Designing an antibody against a YqcC-like domain

The target is a YqcC-like domain-containing protein from Gammaproteobacteria.

Target sequence: MELSQCQARSAELLLEIEAEMRRIGLWAQEAPSAADLASPLPFCCDTLNFAQWLQFVFLPRMKILLEAGAALPSQCGLAPMAEESFRFVEINTVKISALLRQVDDTLTAGAENCSSH

Starting antibody Fv, numbered sequentially along each chain: VH: EVQLQESGPSLVKPSQTLSLTCSVTGDTINYNGWSWIRKFPGNKLEYMGYITQSGTAYYHPSLKSRISITRDTSKNQYYLQLNSVTTEDTATYYCASTSGSVWGAGTTVTVSS VL: DIVLTQSPATLSVTPGDSVSLSCRASQSVSKNLHWYQQKSHESPRLLIKYVSELASGIPSRFSGSGSGTDFTLSINSVETEDFGMYFCQQVGFGSDTFGGGTKLEIK

Nothing here was measured: all structures and effects on binding are a model's predictions.

Problem 1. Heavy Thr52 packs against target Glu83, and light Ser30 hydrogen-bonds to the backbone of target Cys45. Does heavy Thr52Ser/light Ser30Gly improve binding?

Solution. No, predicted binding is about the same, so the starting design stays. Heavy Ser52 and Tyr58 gain hydrogen bonds to target Glu83, and light Leu46 meets target Phe88, while light Gly30 makes no lasting contact. Gains and losses may cancel.

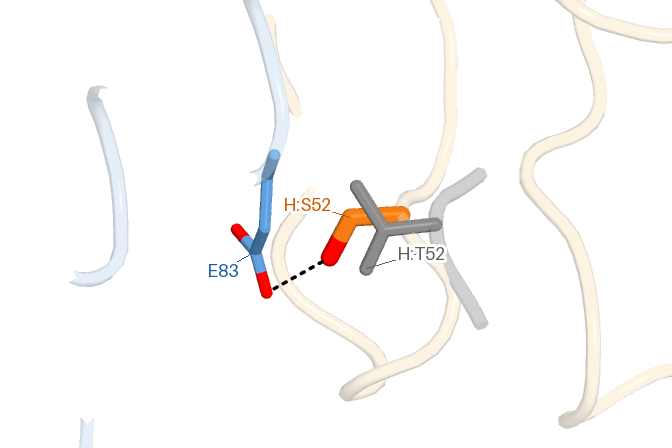
Heavy Thr52Ser beside target Glu83, with the old side chain gray, the new one orange and target residues blue. In every panel, a dashed line is a polar contact in that particular model; a bond that most other predictions lack is treated as absent in the text.

Problem 2. Light Asp96 forms a salt bridge with target Arg87 but lies near the like charge of target Glu84. Is light Asp96Ile beneficial, detrimental or neutral?

Solution. Strongly detrimental in the prediction, and it is dropped. The model cannot place the antibody with confidence. The salt bridge probably matters more than relief from the repulsion.

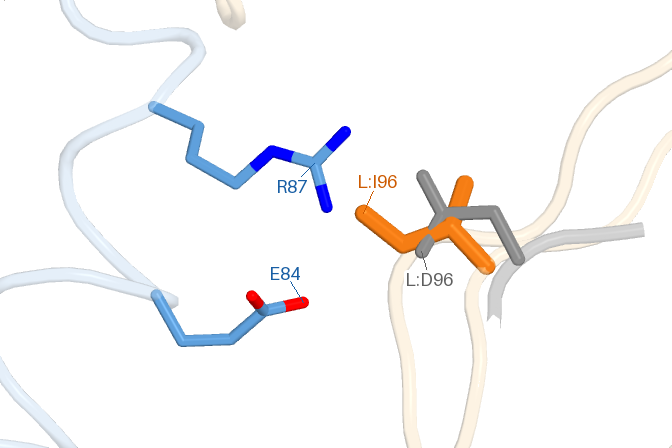
Light Asp96Ile laid onto the earlier pose, with target Glu84 and Arg87.

Problem 3. Heavy Thr52 rests against target Glu83. How should heavy Thr52Val rank against the best design so far?

Solution. Below it in predicted binding, so threonine stays. Valine still packs there, but heavy Gln53 and Ser54 lose their hydrogen bonds to target Ser97 and Arg101, respectively. A hydroxyl, which both threonine and serine offer, seems to suit this spot beside a carboxylate.

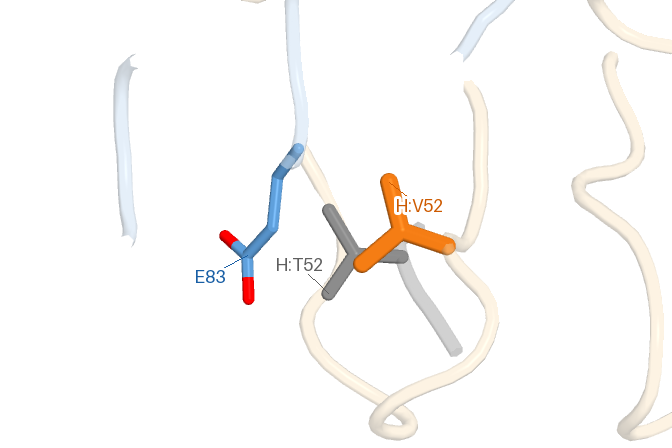
Heavy Thr52Val beside target Glu83.

Problem 4. Heavy Ser99 makes a backbone-to-backbone hydrogen bond with target Arg87, the salt-bridge partner of light Asp96. Good or bad for binding: heavy Ser99Met/light Asp96Leu?

Solution. Very bad, the model predicts, and neither is kept. No reliable pose emerges. Losing the charge could suffice, as in round 2, so the methionine's effect is unknown.

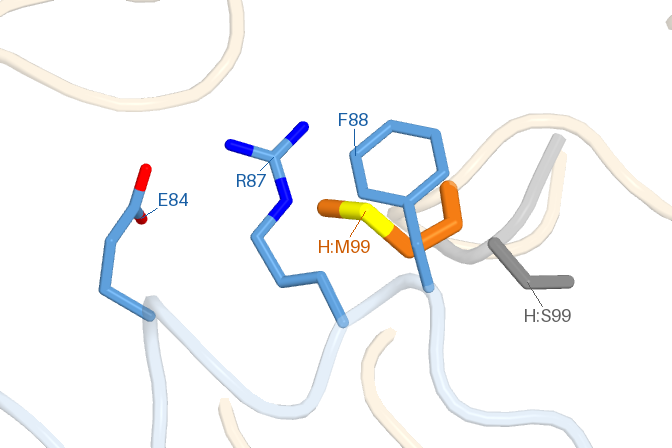
Heavy Ser99Met laid onto the earlier pose, with target Glu84, Arg87 and Phe88.

Problem 5. Light Val91 packs against target Arg87 and Phe88. Could light Val91Thr give a tighter hold?

Solution. No, a far looser hold is predicted, and valine stays. The binding position becomes uncertain. Threonine has nearly the same shape, but its short side chain may bury a hydroxyl out of reach of a partner.

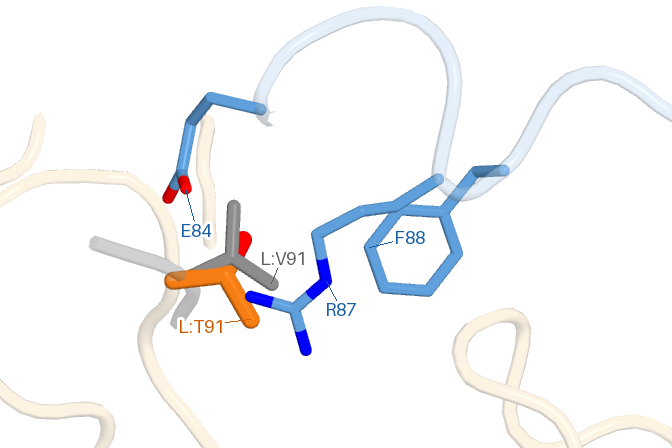
Light Val91Thr with target Glu84, Arg87 and Phe88.

Problem 6. Heavy Tyr58 grazes target Pro80 and Glu83, while heavy Ser99 bonds to the backbone of target Arg87. Is heavy Tyr58Ser/Ser99Gly an improvement?

Solution. No, it is a predicted regression and is set aside. Heavy Gly99 keeps the backbone bond, but heavy Ser58 holds no contact, and light Phe93 leaves target Pro80. Either the missing ring or a more flexible loop could be responsible.

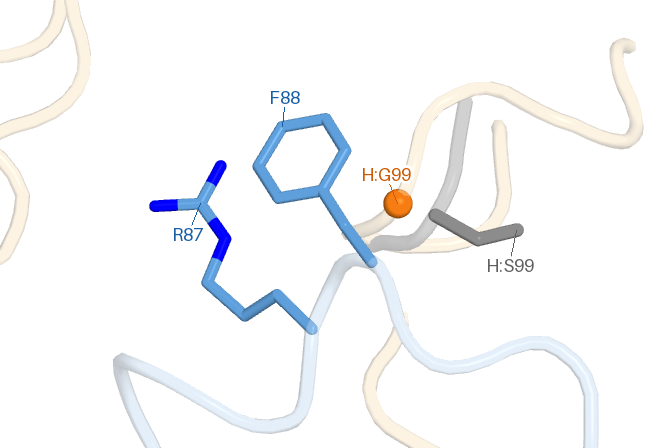
Heavy Ser99Gly with target Arg87 and Phe88.

Problem 7. Heavy Ser99 pairs with the backbone of target Arg87, and light Gly94 has no regular contact with the target. Which label fits heavy Ser99Asp/light Gly94Arg: beneficial, detrimental or neutral?

Solution. Severely detrimental, as computed, so both are discarded. The model finds no convincing arrangement. Each replacement adds bulk and charge to a CDR3 loop, where there may be little room, but their effects cannot be separated.

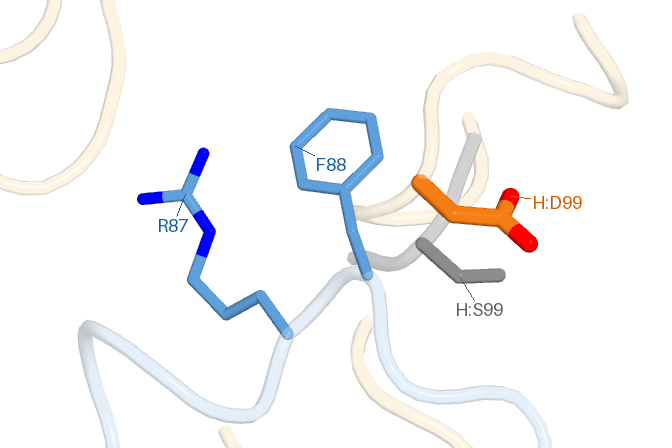
Heavy Ser99Asp with target Arg87 and Phe88.

Problem 8. Light Phe93 lies against target Pro80, Met81 and Glu84, and its backbone hydrogen-bonds to that glutamate. Where does light Phe93Arg rank against the best design so far?

Solution. Lower in predicted binding, so phenylalanine stays. Arginine still touches target Pro80 and Glu84 but loses Met81 and the backbone bond. Heavy Gln53 also lets go of target Val94 and Ser97. This partly nonpolar patch appears to suit a phenyl ring better than a flexible, charged chain.

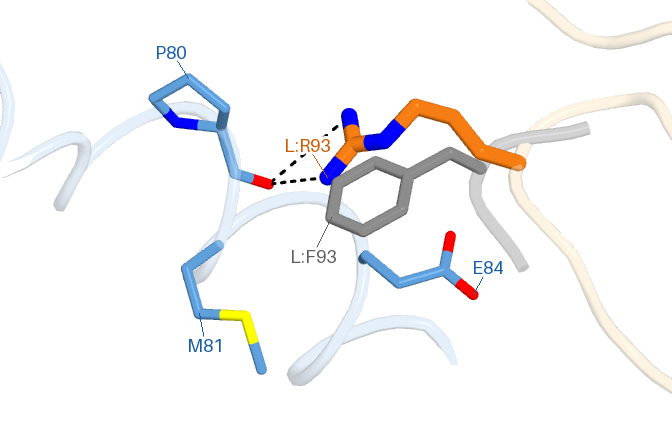
Light Phe93Arg with target Pro80, Met81 and Glu84.

Problem 9. Light Ser56 only brushes target Glu90. Is light Ser56Thr good or bad for binding?

Solution. Neither, in the prediction, and it is not carried forward. Threonine hydrogen-bonds to target Glu90, while light Ser30 loses its bond to target Cys45. A bond at the edge of the interface, competing with water, may be worth little.

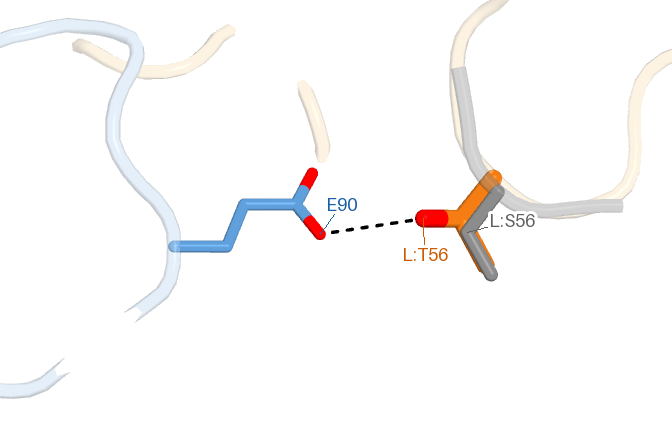
Light Ser56Thr beside target Glu90.

Problem 10. Light Ser30 bonds to the backbone of target Cys45, and light Asp96 pairs with target Arg87. Could light Ser30Met/Asp96Asn tighten the hold?

Solution. No, the modelled hold is much looser, and the pair is dropped. No dependable pose is found. Asparagine keeps aspartate's shape without its charge, which again points to the salt bridge, though the methionine may contribute.

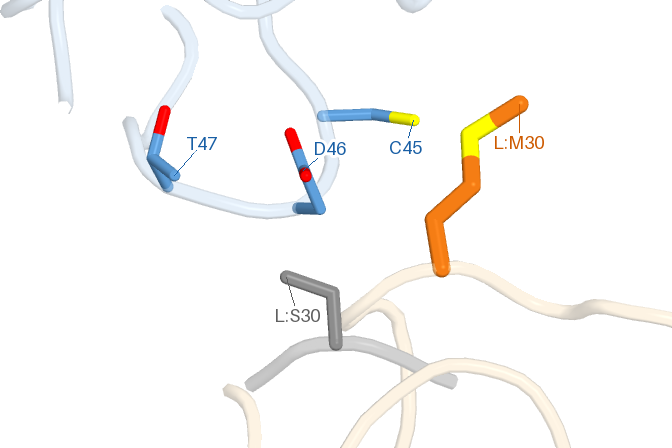
Light Ser30Met with target Cys45, Asp46 and Thr47.

Problem 11. Heavy Thr98 packs against target Arg87, and light Val91 against target Arg87 and Phe88. Does heavy Thr98Val/light Val91Gln improve binding?

Solution. Yes, an improvement is predicted, and this becomes the best design so far. Heavy Val98 keeps the arginine contact. Light Gln91 hydrogen-bonds to both the backbone and side chain of target Glu84 and still packs on target Phe88, joined by light Leu46. Glutamine seemingly reaches partners that threonine could not, although the credit belongs to the pair.

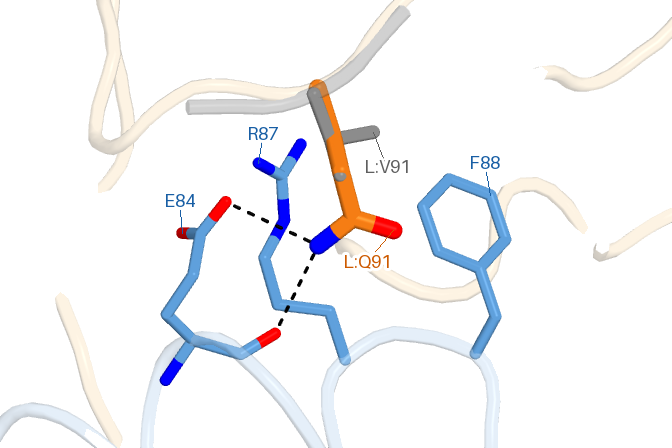
Light Val91Gln with target Glu84, Arg87 and Phe88.

Problem 12. Heavy Thr52 now hydrogen-bonds to target Glu83 as well as packing against it, and light Ser30 bonds to the backbone of target Cys45. Is heavy Thr52Ser/light Ser30His beneficial, detrimental or neutral?

Solution. Beneficial in the model, and both are carried forward. Heavy Ser52 keeps its contacts, and heavy Tyr58 adds a bond to target Glu83. Light His30 trades the backbone bond for packing against target Cys45 and Asp46. Its ring may explain the difference from round 1, but the surrounding design has changed too.

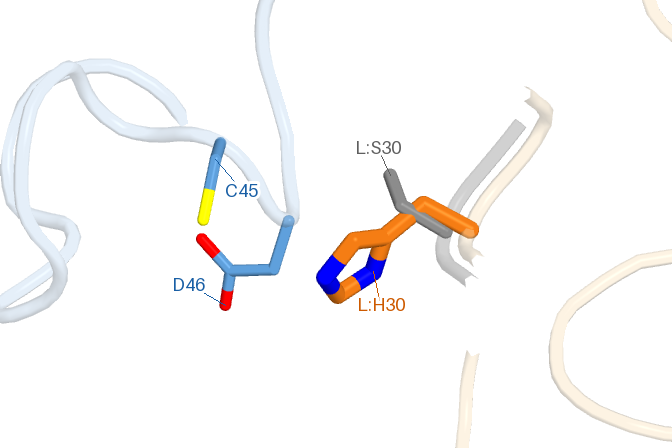
Light Ser30His with target Cys45 and Asp46.

Problem 13. Heavy Tyr31 now makes only glancing contact with target Val94. How should heavy Tyr31Asn rank against the best design so far?

Solution. About level in predicted binding, so tyrosine stays. Asparagine touches the valine just as lightly, suggesting that the ring contributes little.

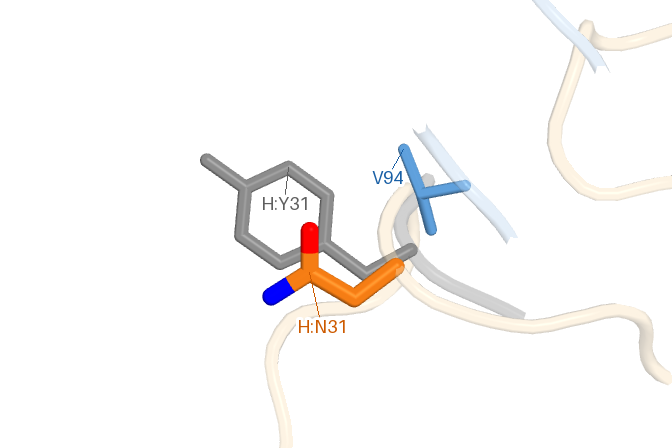
Heavy Tyr31Asn beside target Val94.

Problem 14. Heavy Ser54 hydrogen-bonds to target Glu83 and Arg101. Good or bad for binding: heavy Ser54Leu?

Solution. Good, the model predicts, and it joins the best design so far. Leucine packs against target Glu83, Ser97, Ala98 and Arg101. Heavy Gln53 gains contacts with target Thr93 and Ser97, and heavy Thr56 bonds to target Glu83. Covering the alanine and the carbon stems of the charged residues probably outweighs serine's hydrogen bonds.

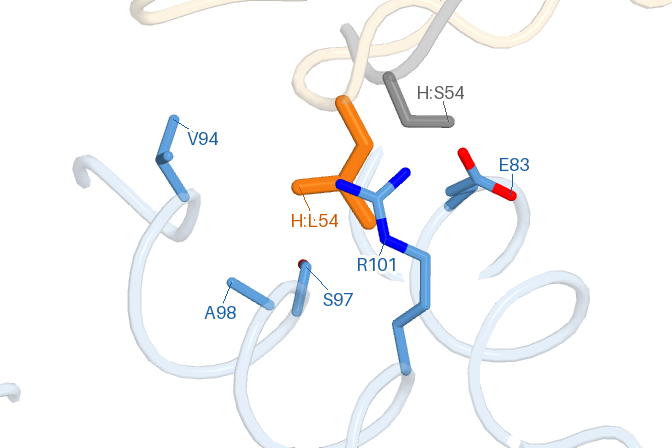
Heavy Ser54Leu with target Glu83, Val94, Ser97, Ala98 and Arg101.

Problem 15. Heavy Leu54 covers target Glu83, Ser97, Ala98 and Arg101. Light Gln91 bonds to target Glu84 and packs against it and Phe88. Could heavy Leu54Ser/light Gln91Met give a tighter hold?

Solution. No, the computed hold is far looser, and neither is kept. Serine regains its old bonds, but the leucine's packing and the bond from heavy Thr56 vanish. Methionine touches target Glu84, Arg87 and Phe88 without hydrogen bonding. The drop looks larger than undoing round 14 would explain, suggesting that glutamine's amide matters.

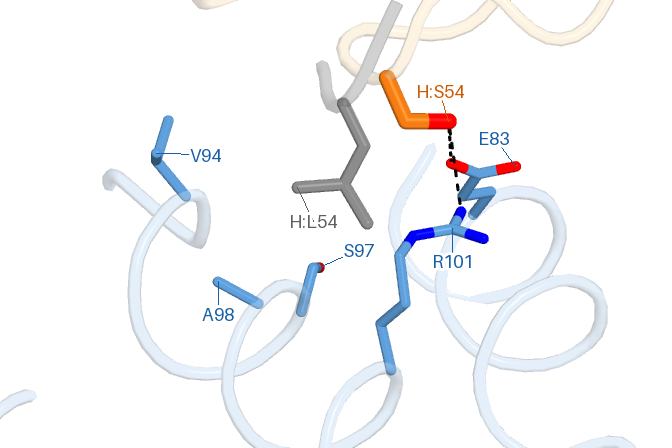
Heavy Leu54Ser with target Glu83, Val94, Ser97, Ala98 and Arg101.

Problem 16. Heavy Tyr50 bonds to target Glu84 and packs against target Arg87. Light Phe93 covers target Pro80, Met81 and Glu84. Does heavy Tyr50Gln/light Phe93Trp represent an improvement?

Solution. No, a large regression is predicted, and both are dropped. Glutamine bonds to target Glu84 and Arg87, and tryptophan keeps the old contacts while adding a bond to the backbone of target Pro80. However, heavy Ser99 loses its backbone bond to target Arg87, and heavy Gln53 and light His30 lose some packing. Either change in ring size may unsettle the fit.

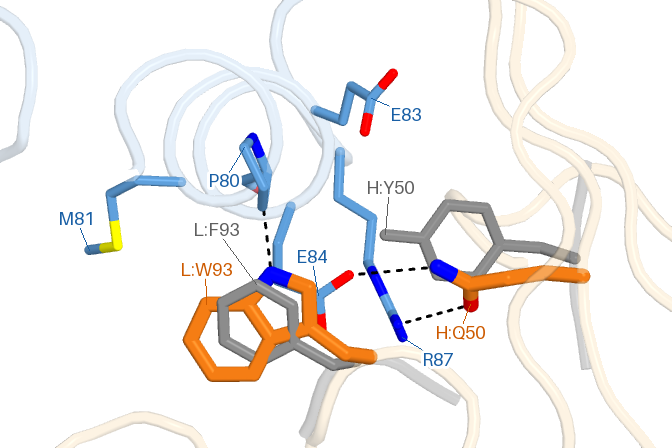
Light Phe93Trp and heavy Tyr50Gln with target Pro80, Met81, Glu83, Glu84 and Arg87.

The best design overall comes from round 14 and carries heavy Thr52Ser/Ser54Leu/Thr98Val and light Ser30His/Val91Gln. It is predicted to bind far better than the start, with a confidently modelled interface.

Final sequence: VH: EVQLQESGPSLVKPSQTLSLTCSVTGDTINYNGWSWIRKFPGNKLEYMGYISQLGTAYYHPSLKSRISITRDTSKNQYYLQLNSVTTEDTATYYCASVSGSVWGAGTTVTVSS VL: DIVLTQSPATLSVTPGDSVSLSCRASQSVHKNLHWYQQKSHESPRLLIKYVSELASGIPSRFSGSGSGTDFTLSINSVETEDFGMYFCQQQGFGSDTFGGGTKLEIK

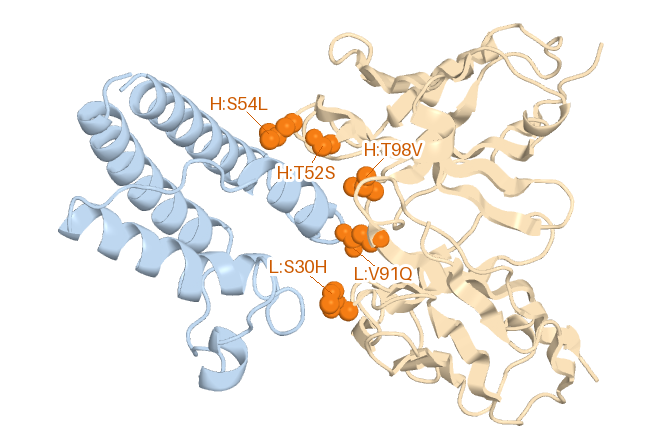
The final complex, with the target pale blue, the binder pale orange and side chains that differ from the start as orange spheres.

The predictions favor a binder centered on target Glu84, Arg87 and Phe88. These residues are best served by a negative charge at light 96, a long polar side chain such as glutamine at light 91, and the tyrosine and serine retained at heavy 50 and 99. Around that core, they favor a hydroxyl at heavy 52 beside target Glu83, a hydrophobic leucine at heavy 54 against target Ala98 and Arg101, and phenylalanine at light 93 over target Pro80 and Met81. Heavy Val98 and light His30 fit too, though each succeeded only as part of a pair.

The predictions argue against neutralizing light Asp96, against threonine or probably methionine at light 91, and against valine at heavy 52 or arginine at light 93. Adding bulk at heavy 99 looks risky, although it was never tested alone.